# Minibinder substitutions against a cupin type-2 domain-containing protein

The surface that the binder covered on this cupin type-2 domain-containing protein combined β-strands with neighbouring loops, one of them rich in proline. The binder, a helical miniprotein of 87 residues, lay with its first helix across this patch. All structures and binding changes described here were computed, not measured.

Target sequence: MSQVVQPGEGESYWQPVPANGFVEIALAQAKSKEAAGLDVGTQEVAAGCAVREHVHNHHEEVIFVLDGDGRAVIDGKDYPMRCGTILYLAPGSRHQFINQGDAPLRFCFVLMPGGLKDFFSAVGRPRTPGGNPPEPFDRPSDVEAIEKRTVFGDLD

Starting binder sequence: GYEIKMLISQVKTQIDLVEERIKFLEKQGDKHKAEIAELKKKLPIAKKLLVKVEALYREMEANGLGDDNPEAAARRARYAATLRALR

This is the structural model for those sequences.
């Protein structure tokens, strides 16, 4: 069945250091007979912050940069992230998104198959649109277990 | 408050990125020896200064020197300037 999700309608979570900022989860579709399954959402990485290096060993990811200026480090190589940039991240590709500018970096992510919602909700804090950002907070002490049970692989 | 804590987060992020950069460059062999040496020289200086500023800020908050006190405002401005320089 087709779905339309407007900004602010999805579940949203403030994110811990080092990204800070927040995500909005537009779609979290499990695999079924009717659909292969995918997660779609947006992430805003705060100015001067970064999404840490990570890998998805069993998932493909597409990133569409919506606003801001940043850079991606993909398997050790730097690429600019600017409005209109599209990234395809193959399974096993190590990647990091860095926002060294003075404005937020915003992008849409599509993860196939899904499961990223489970990660963001587990490490983040509920956000309502228009709410004030919390003070920066640390990732939970069990973040490695959360990563293992969701969509992340080991970097070593 | 919020500004200082965000600057601390940003500086911690920059330190982590430098550490990752060093590890990456070391894997490339001797090509990047000068860059590695420069980063390894600056990194512990930045770490020490961050630790000092973070500790001074936390001590100021714990002692209640802060809300509308002009001396506390001057200290926050100085800590913010130091943190911005490290960023």

At the outset, binder Y2, K5, M6 and S9 met the proline-rich loop at target P133, E135 and P136, with M6 and S9 also reaching target N20. Further along the helix, binder Q10 and T13 lay against target A47 to C49, while binder Q14, L17 and F24 contacted target Q100, I98 and G76, respectively. Each candidate carried one substitution in the binder and was compared with the parent, the best design up to that point.

## F24L

F24L left predicted binding essentially unchanged. In helix 1, the leucine rested on target G76 just as the phenylalanine had, and binder Y2 picked up a contact with target E135. Glycine has no side chain, so either hydrophobic residue could lie close to the loop backbone. The starting design remained the parent.

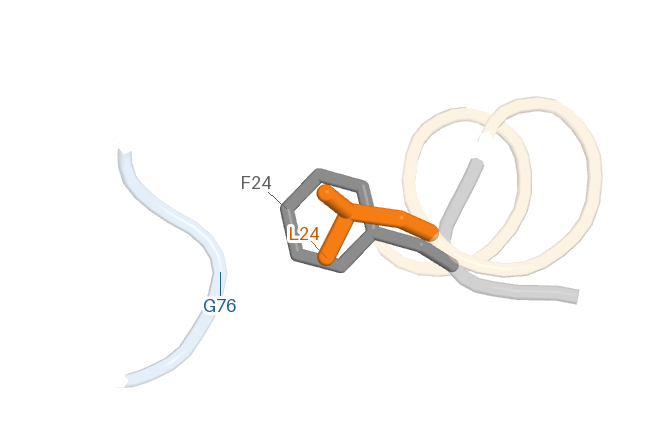
F24L beside target G76, with the old side chain in gray, the new one in orange and target residues in blue. In every panel, a dashed line is a polar contact in that particular model; the discussion ignores those that don't recur across predictions.

## Y2R

With Y2R, predicted binding was about the same. Tyrosine and arginine both packed against target P133 from the start of helix 1. The flat guanidinium group of arginine can cover a proline much as an aromatic ring does, which may explain the tolerance. The substitution was not kept.

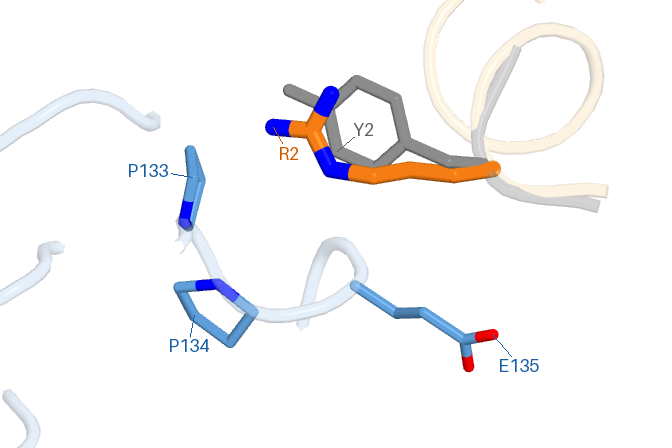
Y2R with target P133, P134 and E135.

## E20L

The E20L candidate underperformed in silico. Binder E20, in helix 1, had only grazed target Q96, and the leucine version could not be placed reliably on the target. A glutamate can accept a hydrogen bond from a glutamine amide and leucine cannot, so even this marginal contact may have been useful. E20 stayed.

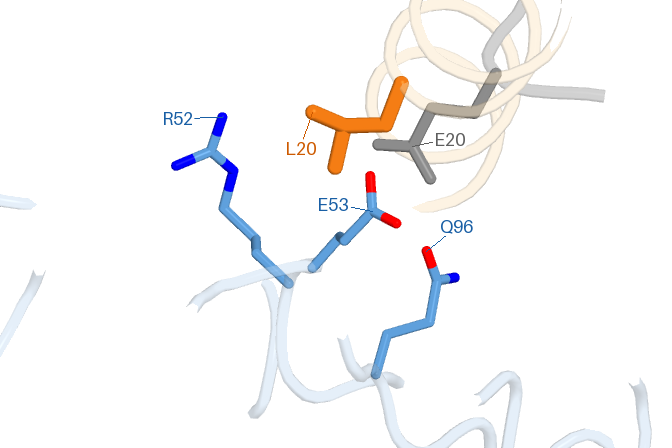
E20L with target R52, E53 and Q96.

## Q10L

Q10L improved predicted binding. The glutamine, in helix 1, had packed on target G48 and hydrogen-bonded to the backbone of target A47, whereas leucine kept only the packing. Elsewhere, binder Y2 reached target E135, and binder R21 formed a salt bridge with target D78 while approaching the like-charged target R71. Binder K5 lost its contact with target P136, binder S9 its hydrogen bond to target N20, and binder T13 its packing on target C49.

The gain may therefore have come from a small resettling of the helix more than from the leucine's own contact. This candidate became the parent.

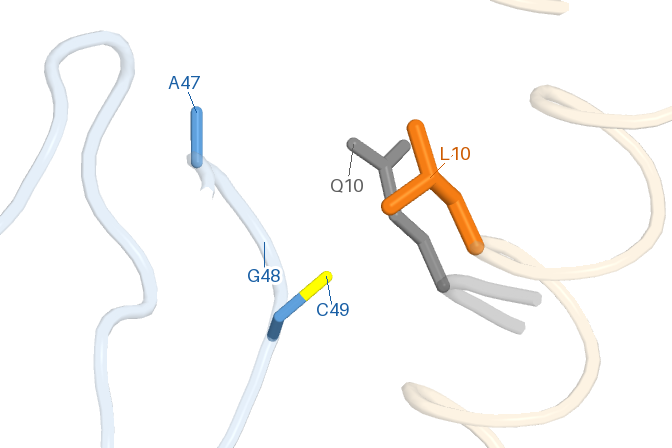
Q10L with target A47, G48 and C49.

## F24L with L10 in place

Made in the new parent, F24L greatly improved predicted binding. Both side chains again packed on target G76, so the contacts did not explain the difference. The smaller leucine may have suited the way the helix now sat, and the contrast with the earlier neutral result suggested that its value depended on the rest of the binder. The parent now carried Q10L and F24L.

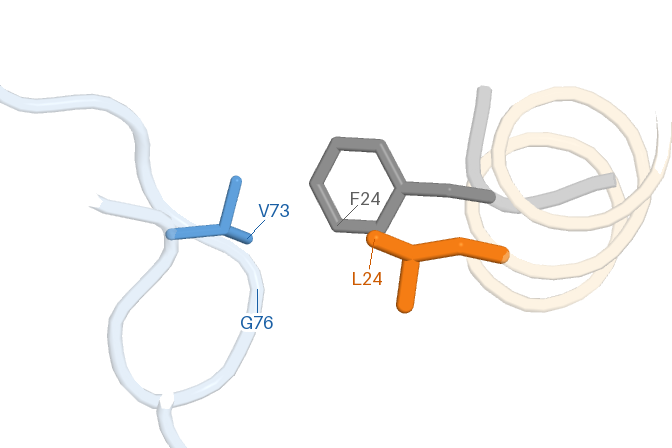
F24L with target V73 and G76.

## L17F

Predicted binding was sharply reduced by L17F. In the parent, L17 in the middle of helix 1 packed against target A50 on a strand. With phenylalanine, the position of the binder became uncertain. The rigid ring was probably too bulky for a spot where helix and strand lay close together, and leucine was retained.

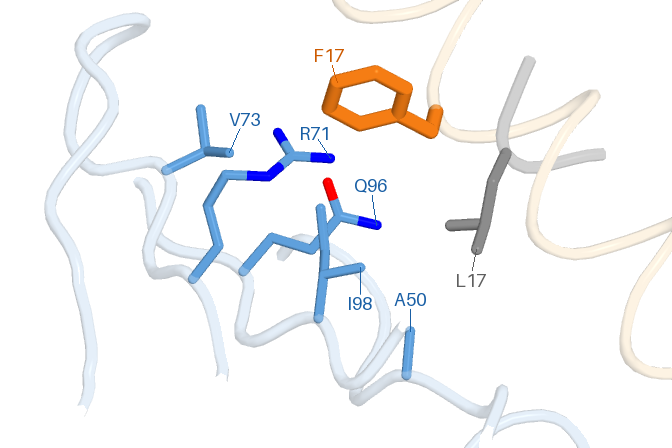
L17F with target A50, R71, V73, Q96 and I98.

## K5E

K5E underperformed by a wide margin in silico. The lysine, early in helix 1, had lain against target E135 and formed a salt bridge with it, and no dependable binding arrangement emerged for the glutamate. Reversing the charge would turn that attraction into repulsion, the likeliest cause of the loss. The parent kept K5.

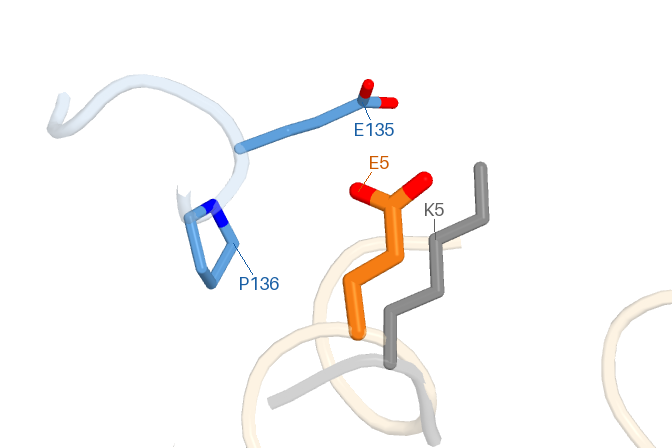
K5E with target E135 and P136.

## Q14F

Q14F strongly reduced predicted binding. Binder Q14 in helix 1, which had hydrogen-bonded to target Q100 in the starting design, only brushed it in this parent. The phenylalanine candidate had no well-defined placement. A large nonpolar ring may have crowded this polar spot while offering no hydrogen bond in return, and the candidate was dropped.

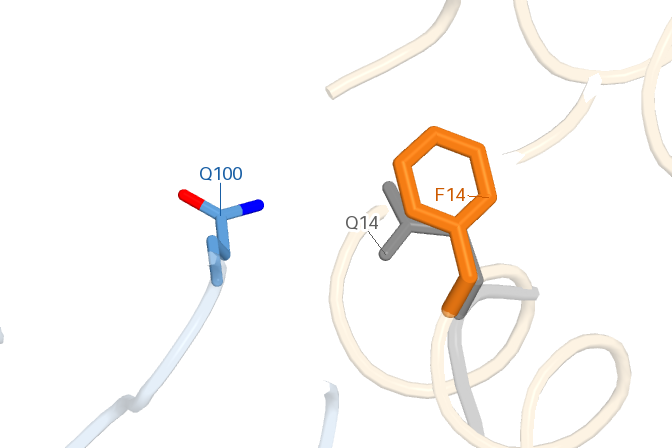
Q14F near target Q100, with the candidate overlaid on the parent's pose.

## L10W

The L10W candidate fared far worse than its parent in silico. Leucine had sat directly on target G48, but with tryptophan the complex could not be modelled with confidence. A glycine lets a helix approach closely, and the large indole probably did not fit in the remaining gap. L10 was retained.

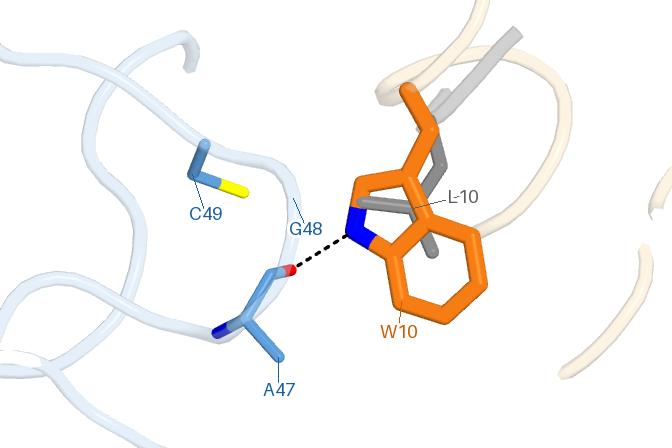
L10W with target A47, G48 and C49.

## R84N

R84N brought a large reduction in predicted binding. The arginine, in helix 3, had been at the very edge of contact with target D102, and the shorter, neutral asparagine made no consistent contact with the target. Binder R87 also lost its packing on target Q100. R84 may have supplied positive charge near the aspartate or helped to position the binder's tail. It stayed in the parent.

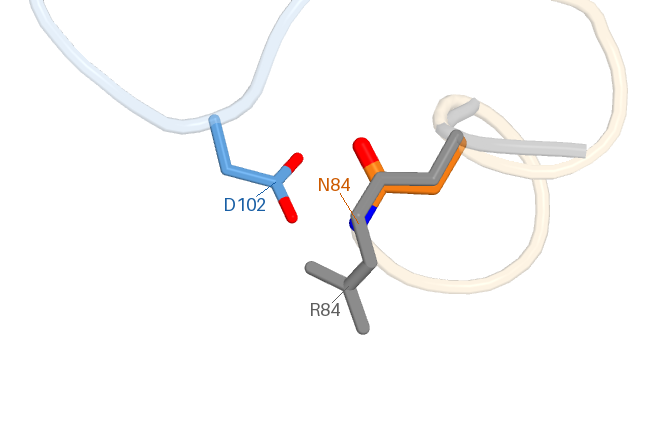
R84N near target D102.

## R87T

Predicted binding fell steeply with R87T. R87, the binder's last residue, lay just beyond helix 3, where it packed on target Q100 and formed a salt bridge with target D102. The threonine candidate found no convincing placement. Short and uncharged, threonine could presumably supply neither the reach nor the ion pair, and it was not adopted.

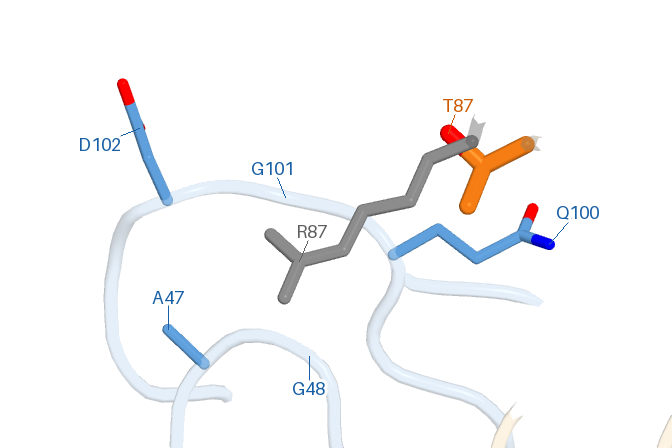
R87T with target A47, G48, Q100, G101 and D102.

## R21Y

R21Y markedly underperformed in silico. From helix 1, the arginine had formed a salt bridge with target D78 despite the nearby positive charge of target R71. With tyrosine, the modelled complex was unreliable. Any relief from repulsion was apparently outweighed by losing the salt bridge or by having to accommodate a ring, so R21 remained.

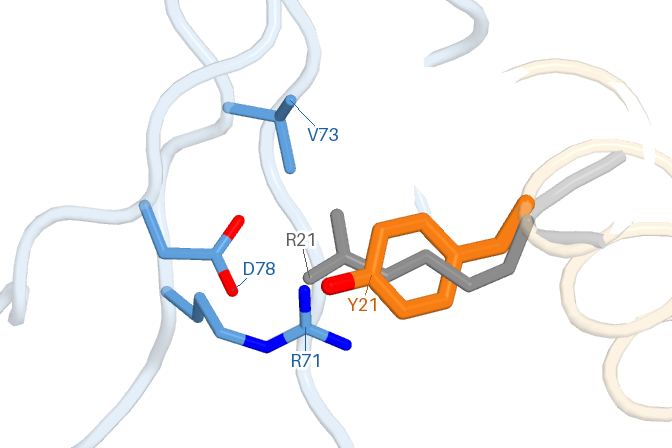
R21Y with target R71, V73 and D78, the candidate overlaid on the parent's pose.

## E20H

E20H greatly reduced predicted binding. The glutamate had made only marginal contact with target Q96, whereas the histidine packed on target R52 and hydrogen-bonded both to it and to the backbone of target E53. These contacts came with a shift of the binder. Binder T13 now met target P18 and N20, and binder D16 met target V17, but binder Y2 left target P134 and E135, and binder M6 left target P136.

The new hydrogen bonds apparently did not compensate for a looser hold on the proline-rich loop. As with E20L, replacing the glutamate was unfavourable, and the parent stood.

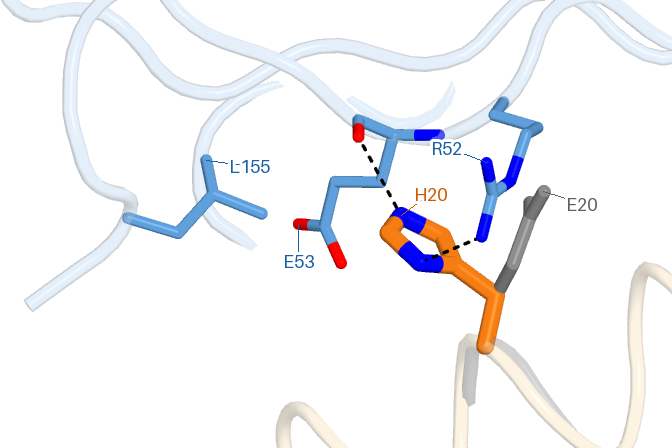
E20H with target R52, E53 and L155, the parent overlaid on the new pose.

## R87H

With R87H, predicted binding was heavily reduced. The terminal arginine had rested on target Q100 and paired with target D102, while the histidine candidate settled into no reliable position. Histidine is shorter and mostly uncharged at neutral pH, so it was probably a poor partner for the aspartate. The parent kept R87.

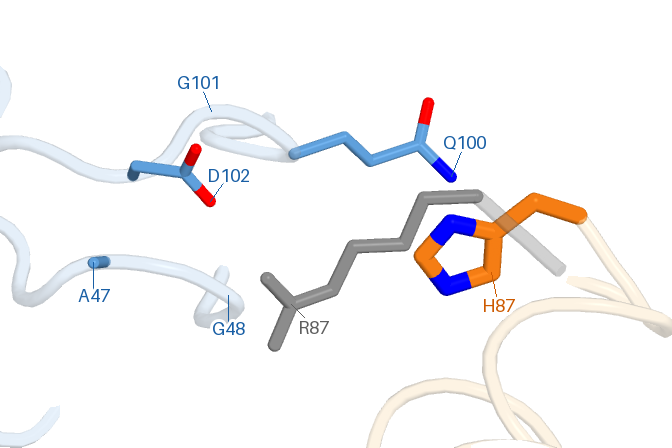
R87H with target A47, G48, Q100, G101 and D102.

## K52E

The K52E candidate outperformed its parent in silico. Binder position 52 lay in helix 2, and neither lysine nor glutamate made a lasting contact with the target, so the interface offered no explanation. One possibility is that an acidic residue eased repulsion among the lysines of that helix and steadied the fold. K52E joined Q10L and F24L in the parent.

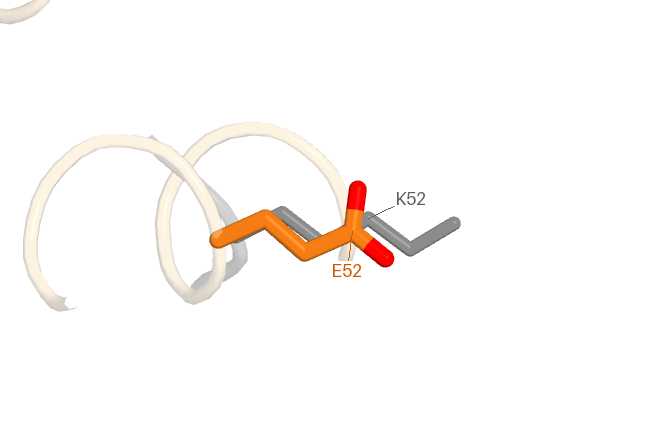
K52E, with no target residue close enough to be drawn.

## L10Q

Returning to glutamine with L10Q left predicted binding about level. Both residues packed on target G48, and the glutamine restored the hydrogen bond to the backbone of target A47. Binder Y2 and K5 gained contacts with target P136, as did binder M6 with target N20. Further along the helix, binder L17 lost its packing on target A50, binder R21 was no longer close to target R71, and binder Q28 lost a hydrogen bond to the backbone of target G76.

Gains at one end of the helix seemed to balance losses at the other. With L24 and E52 present, the earlier advantage of leucine was no longer evident, and the parent stayed as it was.

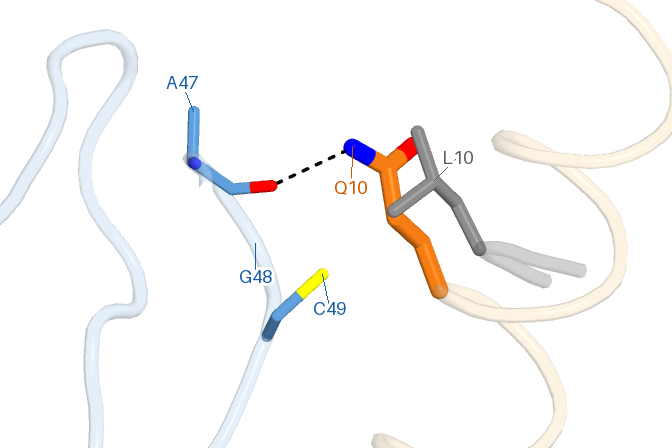
L10Q with target A47, G48 and C49.

## R87A

R87A fell far short of the parent in silico. Alanine removed nearly all of the side chain that had packed on target Q100 and bridged to target D102, and the binder's placement became uncertain. Together with the threonine and histidine results, this pointed to a need for a long, positively charged residue at the binder's end. The substitution was discarded.

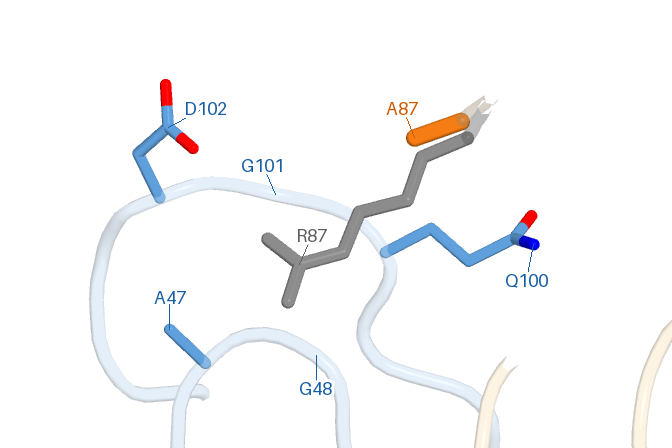
R87A with target A47, G48, Q100, G101 and D102, the candidate overlaid on the parent's pose.

## Y2M

Y2M caused a large drop in predicted binding. In this parent the tyrosine lay against target P134 and E135, and with methionine no trustworthy complex emerged. Tyrosine and arginine both end in a flat group that can donate hydrogen bonds, which methionine lacks and which may suit this loop. The comparison was tentative, since arginine had been tried only in the starting design. Y2 was retained.

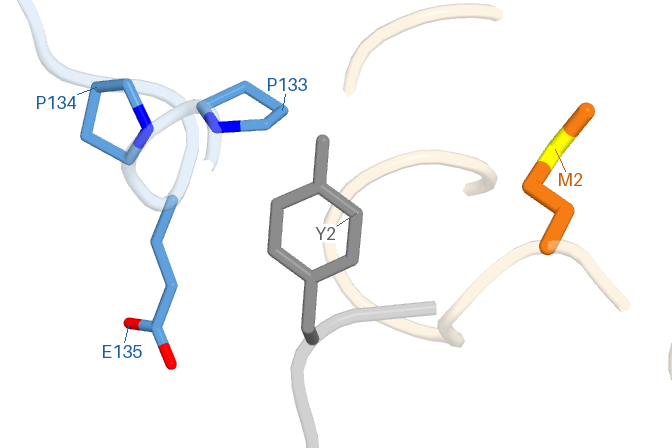
Y2M with target P133, P134 and E135, the candidate overlaid on the parent's pose.

## The resulting design

The best design carried Q10L, F24L and K52E. It far outperformed the starting binder in silico, and its interface was modelled with confidence.

Final binder sequence: GYEIKMLISLVKTQIDLVEERIKLLEKQGDKHKAEIAELKKKLPIAKKLLVEVEALYREMEANGLGDDNPEAAARRARYAATLRALR

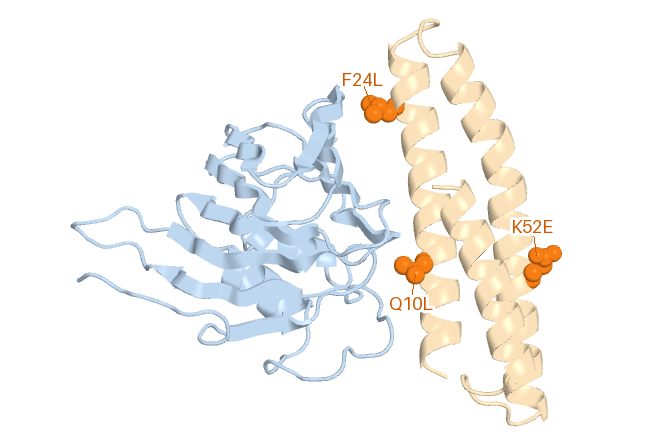
The whole final complex, with the target in pale blue, the binder in pale orange and the side chains that differ from the start as orange spheres.

## What the target wanted from a binder

The predictions favoured a long helix held at several points. At the proline-rich loop, binder Y2 covered target P134 and E135, and binder M6 and S9 lay on target P136. Along the helix, medium-sized side chains suited the close approach to the target, with binder L10 on target G48, binder L17 on target A50 and I98, and binder L24 on target G76. Glutamine served about as well as leucine at position 10 in the final design.

Positive charge was favoured opposite the target's acidic residues, with binder K5 at target E135, binder R21 at target D78, and binder R87, probably supported by R84, at target D102. Polar residues completed the interface, as binder E20 hydrogen-bonded to target Q96 and binder Q28 to the backbone of target G76. Away from the target, glutamate was preferred to lysine at binder position 52.

The predictions argued against aromatic rings at binder positions 10, 14, 17 and 21, against methionine at position 2, and against removing or reversing the charges that paired with the target. They also warned against treating lightly touching residues as free to change, since every tested replacement of binder Q14, E20 or R84 reduced predicted binding.